# Mutations in a minibinder against an AraC-type helix-turn-helix protein

The binder covered a largely helical surface near the C-terminal end of the target sequence, where charged side chains lay among aromatic and aliphatic ones. The target was a helix-turn-helix, AraC domain-containing protein from Chryseobacterium, and the binder was a 94-residue miniprotein. All structures and binding outcomes described here were computed, not measured.

Target sequence: MALTRSGHIYPESGLANNELKVQEKIVIHQQDFEDYFHNHKPYLISTLKIEDLAITFNTNRQYLSKFISEVYKVNFNQYINSWRINEVNQLTSLKDNQDRSIEELSQMAGFGSVRSYWRAKKHIS

Starting binder: QPSENLLLDAAMRFDRQHPGVQIEVLDEGEPPDPDKPVIYLSILPIEDGDPNRARAIVYAPPDAIEAARAFADYLVRKMAEQGVPLDVEVRVIQ

Computed backbone of the complex, before any changes:
């Protein structure tokens, strides 16, 4: 059973300063993670691997995979693809891209093909 | 598969232009899901006798059939702009 919210477990000792420091060493903050994606757009690299991001965030593959699944409720590929789908939508709205094929725009967003875009959209929805 | 990419491109453009319409693309042999309020595009294999003619089926639930016909008509027009005749059939999902 959850031992529990009475205040004798959670507020007392579970969050000592040492535990917070240890958690910060291995803890990825959601906003920092999203800021990195907004600013550096790693999802545009079609061969992006979870190991590349693990290095960036000074962590390991297992922790990063668990972070993504717990915070976003998706696996790594689904998370990356959600950013790529949004990128396609943004690219298609730009005036300079009005004459580009969706095949070309999908590749620019990090997809290998238009079919990959549609498969990703199906599995995210 | 140049005609497949053209169809997928046209479908994406329609989908963005109609945010109230849910469109999905079926994999080869994948049946439409009758429990989802979704219009499905199934791209059929090109027949050996007419390699320049594309073929597809649009599946729709009964309450989305008019949107599905608009989608099919749009696909025909966009494919014709690329010089590819498209045979498309609209089917009701039960």
């Amino acid at each position: 059973m959850a031992l529990t919210r009475s205040g004798h477990i959670y507020p007392e000792s579970g969050l000592a300063n040492n535990e917070l420091k240890v958690q910060e060493k291995i803890v990825i903050h959601q906003q920092d993670f999203e800021d990195y994606f907004h600013n550096h757009k790693p999802y545009l690299i079609s061969t992006l691997k979870i190991e590349d991001l693990a290095i960036t965030f000074n962590t390991n593959r297992q922790y990063l995979s668990k972070f993504i699944s717990e915070v976003y409720k998706v696996n790594f590929n689904q998370y990356i693809n959600s950013w790529r789908i949004n990128e396609v939508n943004q690219l298609t709205s730009l005036k300079d891209n009005q004459d580009r094929s969706i095949e070309e725009l999908s590749q620019m967003a990090g997809f290998g093909s238009v079919r990959s875009y549609w498969r990703a959209k199906k599995h995210i929805s | 598969q140049p005609s497949e990419n053209l169809l997928l491109d046209a479908a994406m453009r329609f989908d963005r232009q109609h945010p109230g319409v849910q469109i999905e693309v079926l994999d080869e042999g994948e049946p439409p899901d009758p429990d989802k309020p979704v219009i499905y595009l199934s791209i059929l294999p090109i027949e050996d006798g007419d390699p320049n003619r594309a073929r597809a089926i649009v599946y729709a639930p009964p309450d989305a059939i008019e949107a599905a016909r608009a989608f099919a008509d749009y696909l025909v027009r966009k494919m014709a702009e690329q010089g590819v005749p498209l045979d498309v059939e609209v089917r009701v999902i039960q």

Each variant was made from and compared with the current lead, the best design up to that point.

## I43V

I43V, in the binder's second strand, was favored by the calculation and became the current lead. Both side chains only grazed target R115. Elsewhere, binder R16 gained a hydrogen bond to target N89, while binder M12 and D27 lost contact with target W118 and K122, respectively. These changes did not clearly explain the improvement.

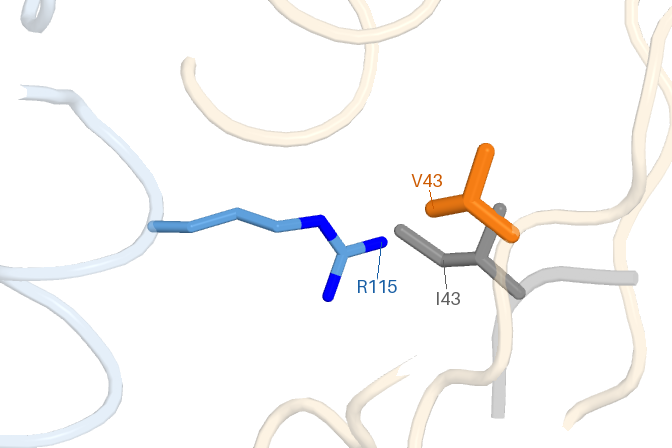
I43V beside target R115, with the old side chain gray, the new one orange and the target residue blue. The close-ups each come from a single predicted structure, whose polar contacts are dashed; only those that persist from model to model count as bonds in the text.

## E4D

The calculation strongly disfavored E4D, in the binder's first helix. Glutamate had formed a salt bridge with target R115, whereas aspartate made no stable contact, and binder D27 also lost its bridge to that arginine. Aspartate has the same charge but is one methylene shorter, so reach probably mattered.

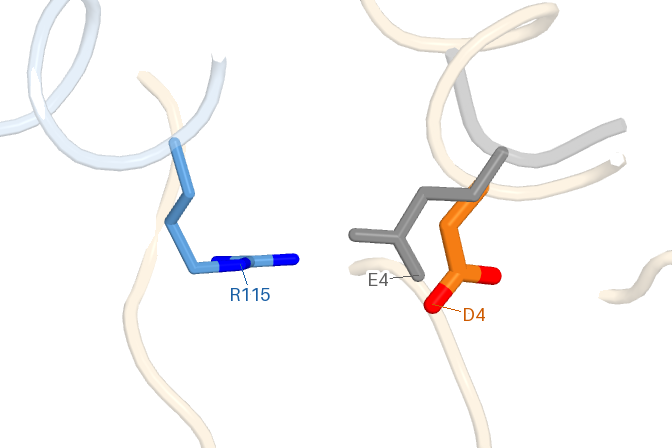
E4D shown with target R115.

## V43R

V43R, in the second strand, was strongly disfavored. Valine had lain at the edge of target R115, and the variant could not be placed on the target with confidence. A long, positive side chain may have repelled that arginine or disturbed the binder's own packing.

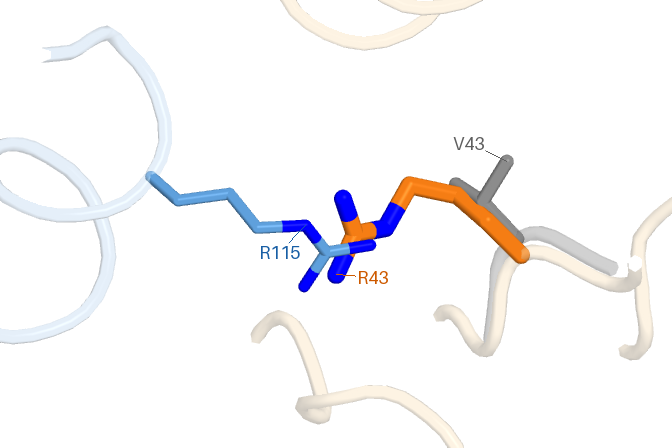
V43R near target R115, with the variant superimposed on the earlier design's pose.

## N5Y

Introducing N5Y into the first helix gave a heavily disfavored variant. Tyrosine kept asparagine's hydrogen bond to target E103 and added packing against target E103 and V114, while binder R16 lost its bond to target N89. The contacts offered little explanation for so large a setback.

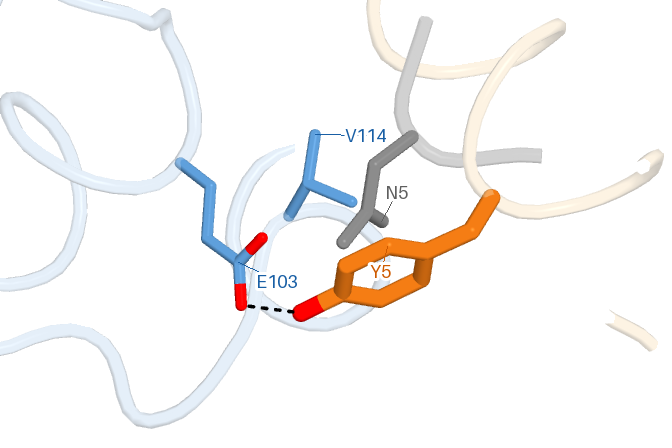
N5Y with target E103 and V114.

## L26F and E30Q

Together, the loop mutations L26F and E30Q were disfavored. Position 26 lost its backbone hydrogen bond to target R115, and position 30 exchanged a salt bridge with target K122 for a hydrogen bond. Binder V25 also lost its backbone bond to target K122, and binder D27 its bridge to target R115. This variant could not apportion the cost between the mutations.

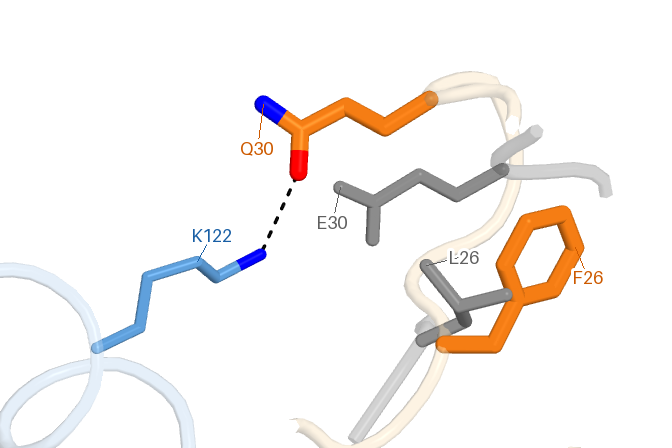
L26F and E30Q with target K122.

## V25I

V25I, in the first strand, was disfavored by the calculation. Isoleucine rested against target W118 as valine had, but the backbone hydrogen bond to target K122 disappeared, as did the bond from binder R16 to target N89. The extra carbon may have nudged the strand out of position.

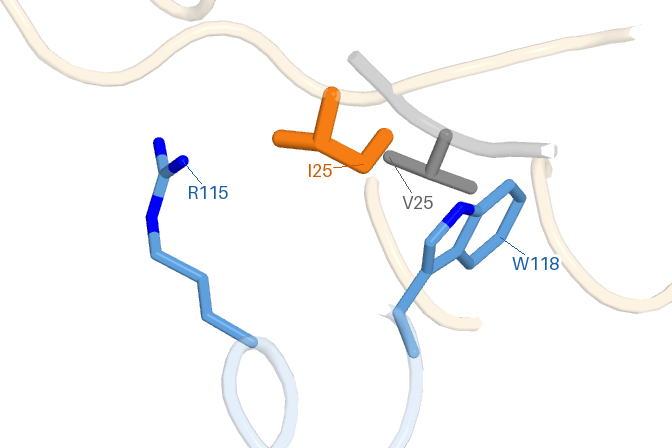
V25I alongside target R115 and W118.

## D15P and E30F

The calculation strongly disfavored D15P, in the first helix, combined with the loop mutation E30F. Binder D15 had touched target W118 and paired with target K121, while binder E30 had paired with target K122. Neither replacement held a stable contact, and binder I23 and E24 lost packing too. Removing both charges, and perhaps distorting the helix with proline, could account for the result.

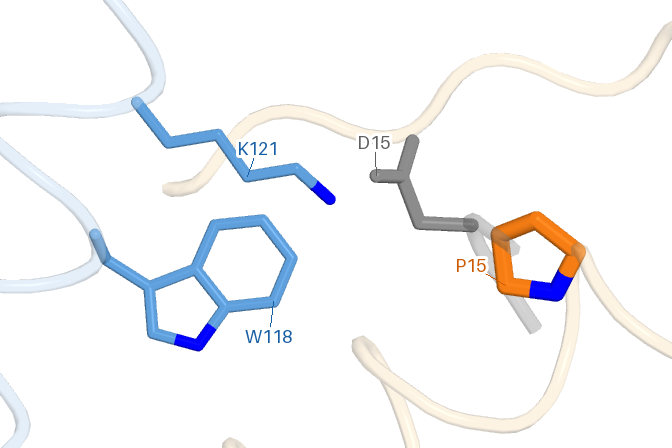
D15P with target W118 and K121.

## V25M

Methionine in the first strand, V25M, was disfavored. It lay against target R115 as well as W118, but lacked valine's backbone hydrogen bond to target K122. The first helix gained packing, yet binder R13, D15 and R16 lost polar links to target R100, K121 and N89, respectively. As with isoleucine, a larger residue seemed to fit less well.

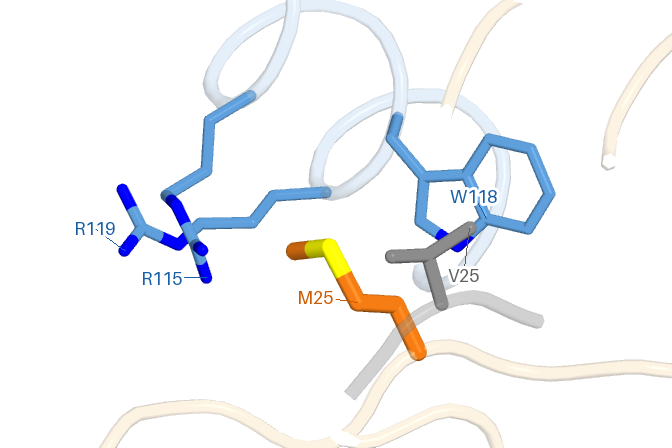
V25M among target R115, W118 and R119.

## L26Q

The loop mutation L26Q was disfavored. Glutamine preserved the backbone hydrogen bond to target R115, and the first helix gained some packing, but neighboring binder V25 lost its backbone bond to target K122. Leucine may have helped shape this segment even though its own target contact ran through the backbone.

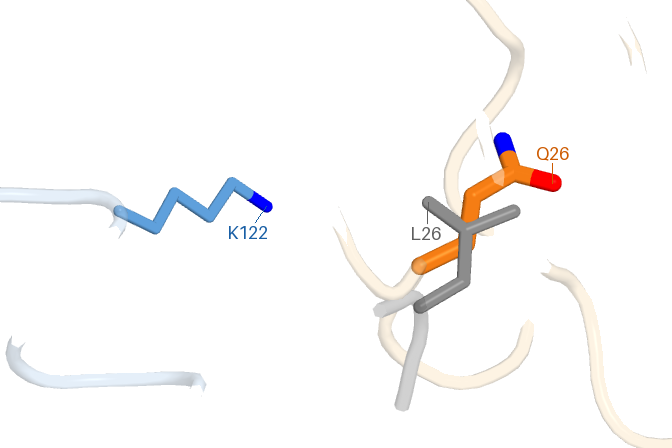
L26Q shown with target K122.

## V25D and L26G

Pairing V25D with L26G, where the first strand met the loop, was strongly disfavored. The original residues had engaged target R115, W118 and K122, but no reliable binding arrangement emerged for the variant. A charge beside the tryptophan, a more flexible backbone at glycine, or both may have been responsible.

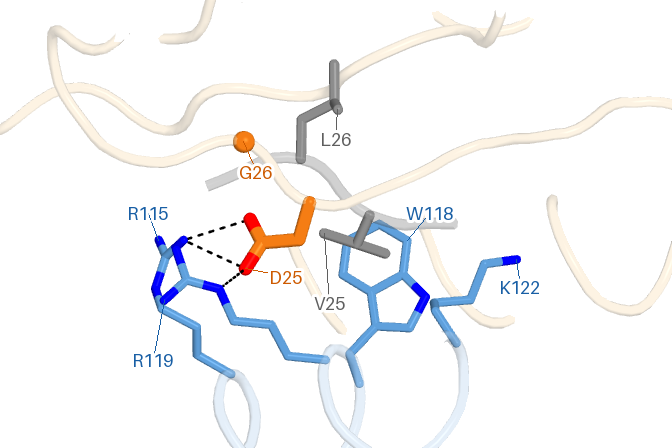
V25D and L26G with target R115, W118, R119 and K122.

## L8Y

L8Y, in the first helix, was heavily disfavored by the calculation. Leucine had nestled against target V114 and W118, whereas the variant's placement was too uncertain to assign contacts. The rigid tyrosine ring was probably too bulky for this space.

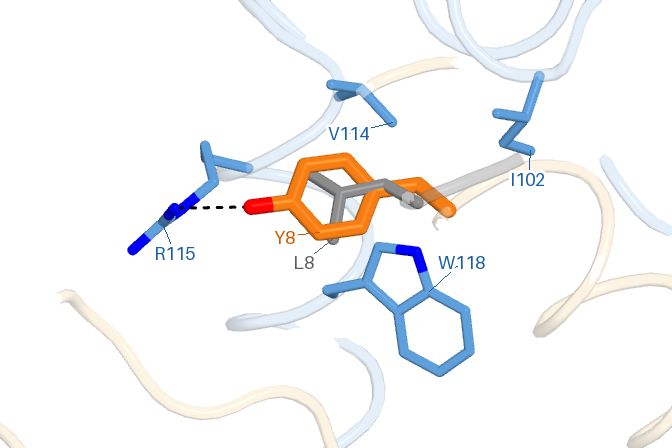
L8Y among target I102, V114, R115 and W118.

## L8Q

The calculation disfavored L8Q, at the same helical position. Glutamine still touched target V114 but replaced leucine's packing against target W118 with a hydrogen bond, and binder I23 lost contact with that ring. Binder M12 and R16 gained packing, which apparently did not compensate for a polar group in a hydrophobic site.

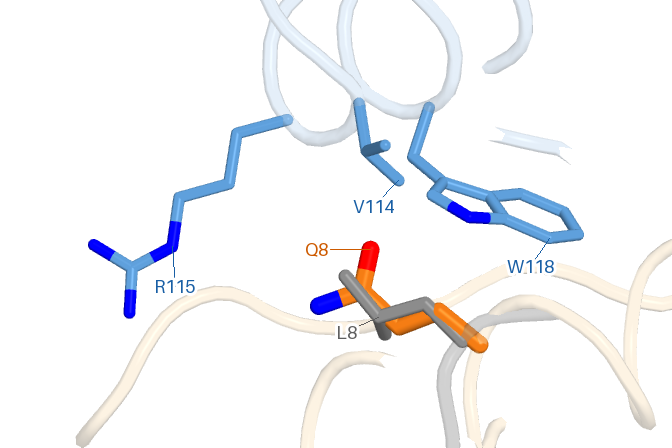
L8Q with target V114, R115 and W118.

## R16K

R16K, in the first helix, was neither favored nor disfavored and was not retained. Arginine had hydrogen-bonded to target N89 and T92, while lysine bonded to and rested against T92 alone. Binder M12 also gained contact with that threonine. The bond to target N89 therefore appeared dispensable here.

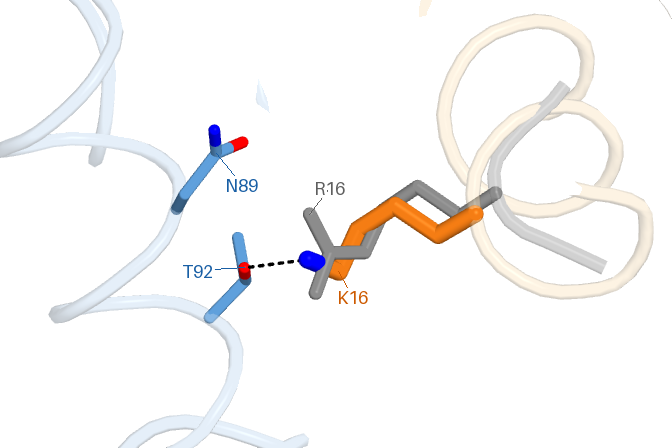
R16K beside target N89 and T92.

## Q1M and D15E

Q1M at the N-terminus and D15E in the first helix were strongly favored as a pair, and both entered the current lead. Position 1 had no stable target contact before or after. Glutamate at 15 kept the salt bridge to target K121 without aspartate's packing against target W118. Binder N5 gained contact with target V114, and binder M12 lost it with target Y117. A longer acid may have improved the bridge geometry, but neither mutation was tested alone.

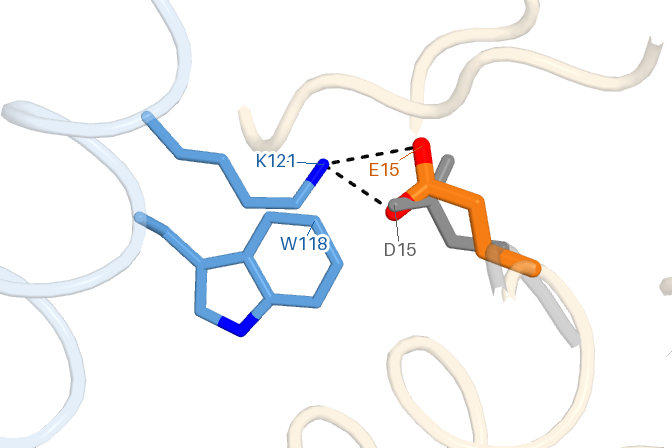
D15E with target W118 and K121.

## R16E

The charge reversal R16E, in the first helix, was strongly disfavored. Arginine had leaned on target T92, whereas glutamate only brushed target K121, and the binder shifted. Binder D9 and R13 lost their hydrogen bonds to the target backbone at I102 and R100, and binder E15 lost its bridge to target K121. Since lysine had been tolerated, a positive side chain may have helped seat the helix.

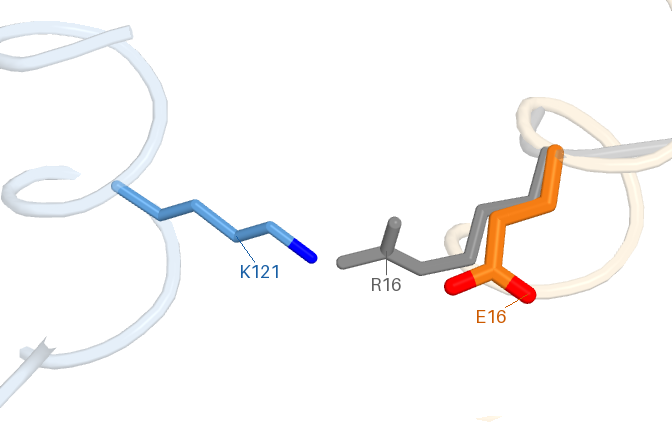
R16E near target K121, with the previous binder superimposed on the new pose.

## D27E

The calculation was essentially indifferent to the loop mutation D27E, so the current lead stood. Either acid formed salt bridges with target R115 and R119. A loop facing flexible arginines could presumably absorb the added length.

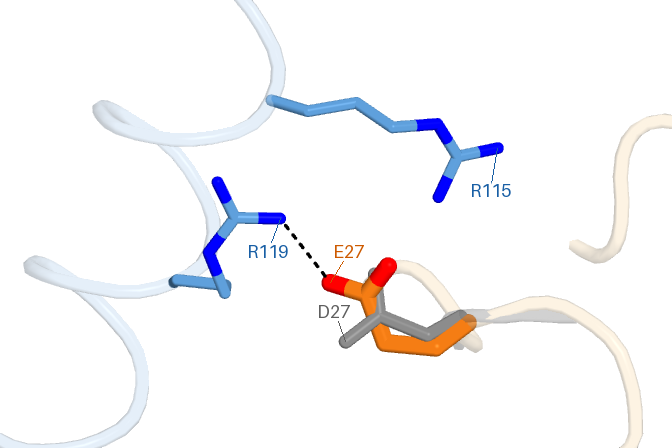
D27E with target R115 and R119.

## M12W

M12W, in the first helix, was favored by the calculation and carried forward. In the current lead, methionine had packed only against target I102. Tryptophan extended across target T92, I102, L105, Y117 and W118 and hydrogen-bonded to Y117, while binder N5 and D9 gained packing against target E103 and S101. The broad indole ring probably filled a mostly hydrophobic hollow that methionine had left partly empty.

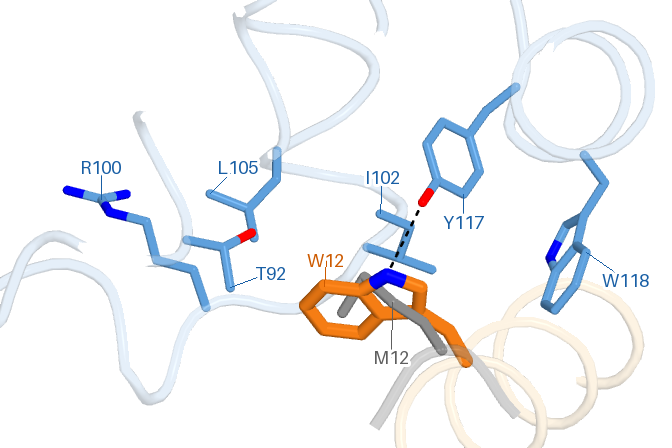
M12W among target T92, R100, I102, L105, Y117 and W118.

## E30Q

On its own, the loop mutation E30Q left the prediction about unchanged and was not kept. The salt bridge to target K122 dwindled to a glancing contact, and binder V25 lost its backbone bond to that lysine. Loss of this bond alone thus seemed insufficient to explain earlier setbacks. The result also pointed toward L26F as the costly half of the earlier pair, although the current lead had changed since then.

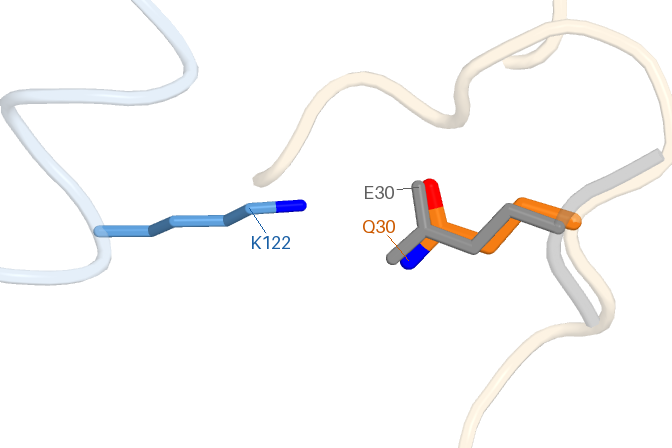
E30Q beside target K122.

## E15P and L26I

The variant carrying E15P in the first helix and L26I in the loop was disfavored. Proline gave up the salt bridge to target K121, and isoleucine only skimmed target R115 and K122, without leucine's backbone bond to R115. Binder E4, I23 and E24 also lost packing. Either mutation could have contributed.

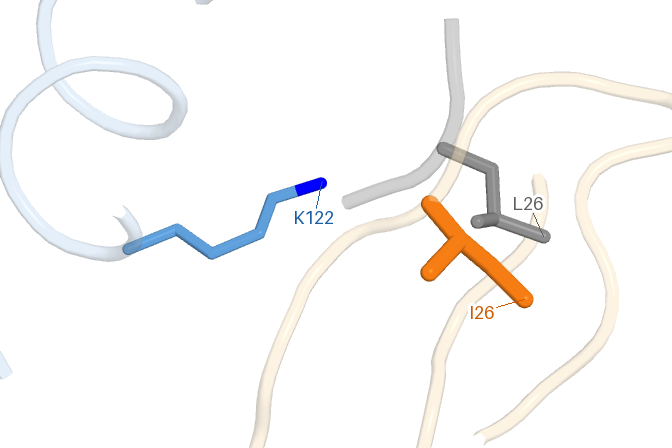
L26I shown with target K122.

## The final design: Q1M, M12W, D15E and I43V

The best design overall carried these four mutations. The calculation strongly favored it over the starting binder, and its interface was predicted with confidence.

Final binder: MPSENLLLDAAWRFERQHPGVQIEVLDEGEPPDPDKPVIYLSVLPIEDGDPNRARAIVYAPPDAIEAARAFADYLVRKMAEQGVPLDVEVRVIQ

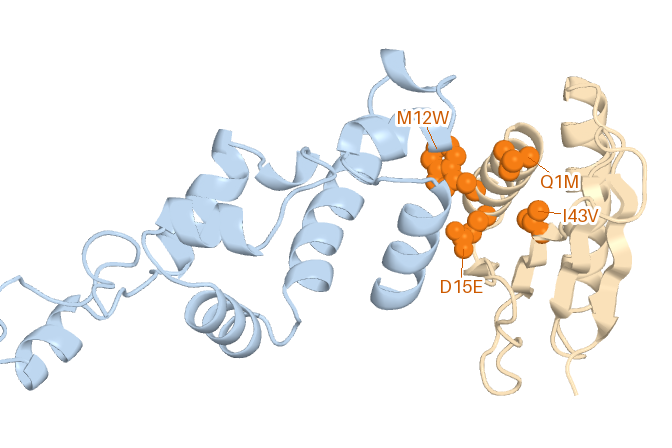
The final complex, with the target pale blue, the binder pale orange and the side chains changed by Q1M, M12W, D15E and I43V as orange spheres.

## What this target wants from a binder

The predictions favored a closely fitted hydrophobic center around target W118, supplied by binder L8, A11 and W12 on the first helix and I23 and V25 on the first strand. Position 12 benefited from a large aromatic side chain. Positions 8 and 25 did best with leucine and valine, and variants with bulkier or polar replacements were disfavored.

Around that center, the predictions favored acids facing the target's basic residues. Binder position 4 needed glutamate's reach toward target R115, position 27 accepted either acid opposite target R115 and R119, and glutamate at 15, favored together with Q1M, paired with target K121. The charge at binder position 30 appeared dispensable. Binder D9 and R13 hydrogen-bonded to the target backbone, and binder position 16 suited arginine or lysine. Asparagine at 5, leucine at 26 and valine at 43 were the best residues tried at those binder sites.

The predictions argued against tyrosine at binder positions 5 or 8, glutamate at 16, arginine at 43 and probably proline at 15, which was tested only in pairs. Added contacts did not by themselves improve predicted binding, and extra bulk was favored where the target appeared to have room for it.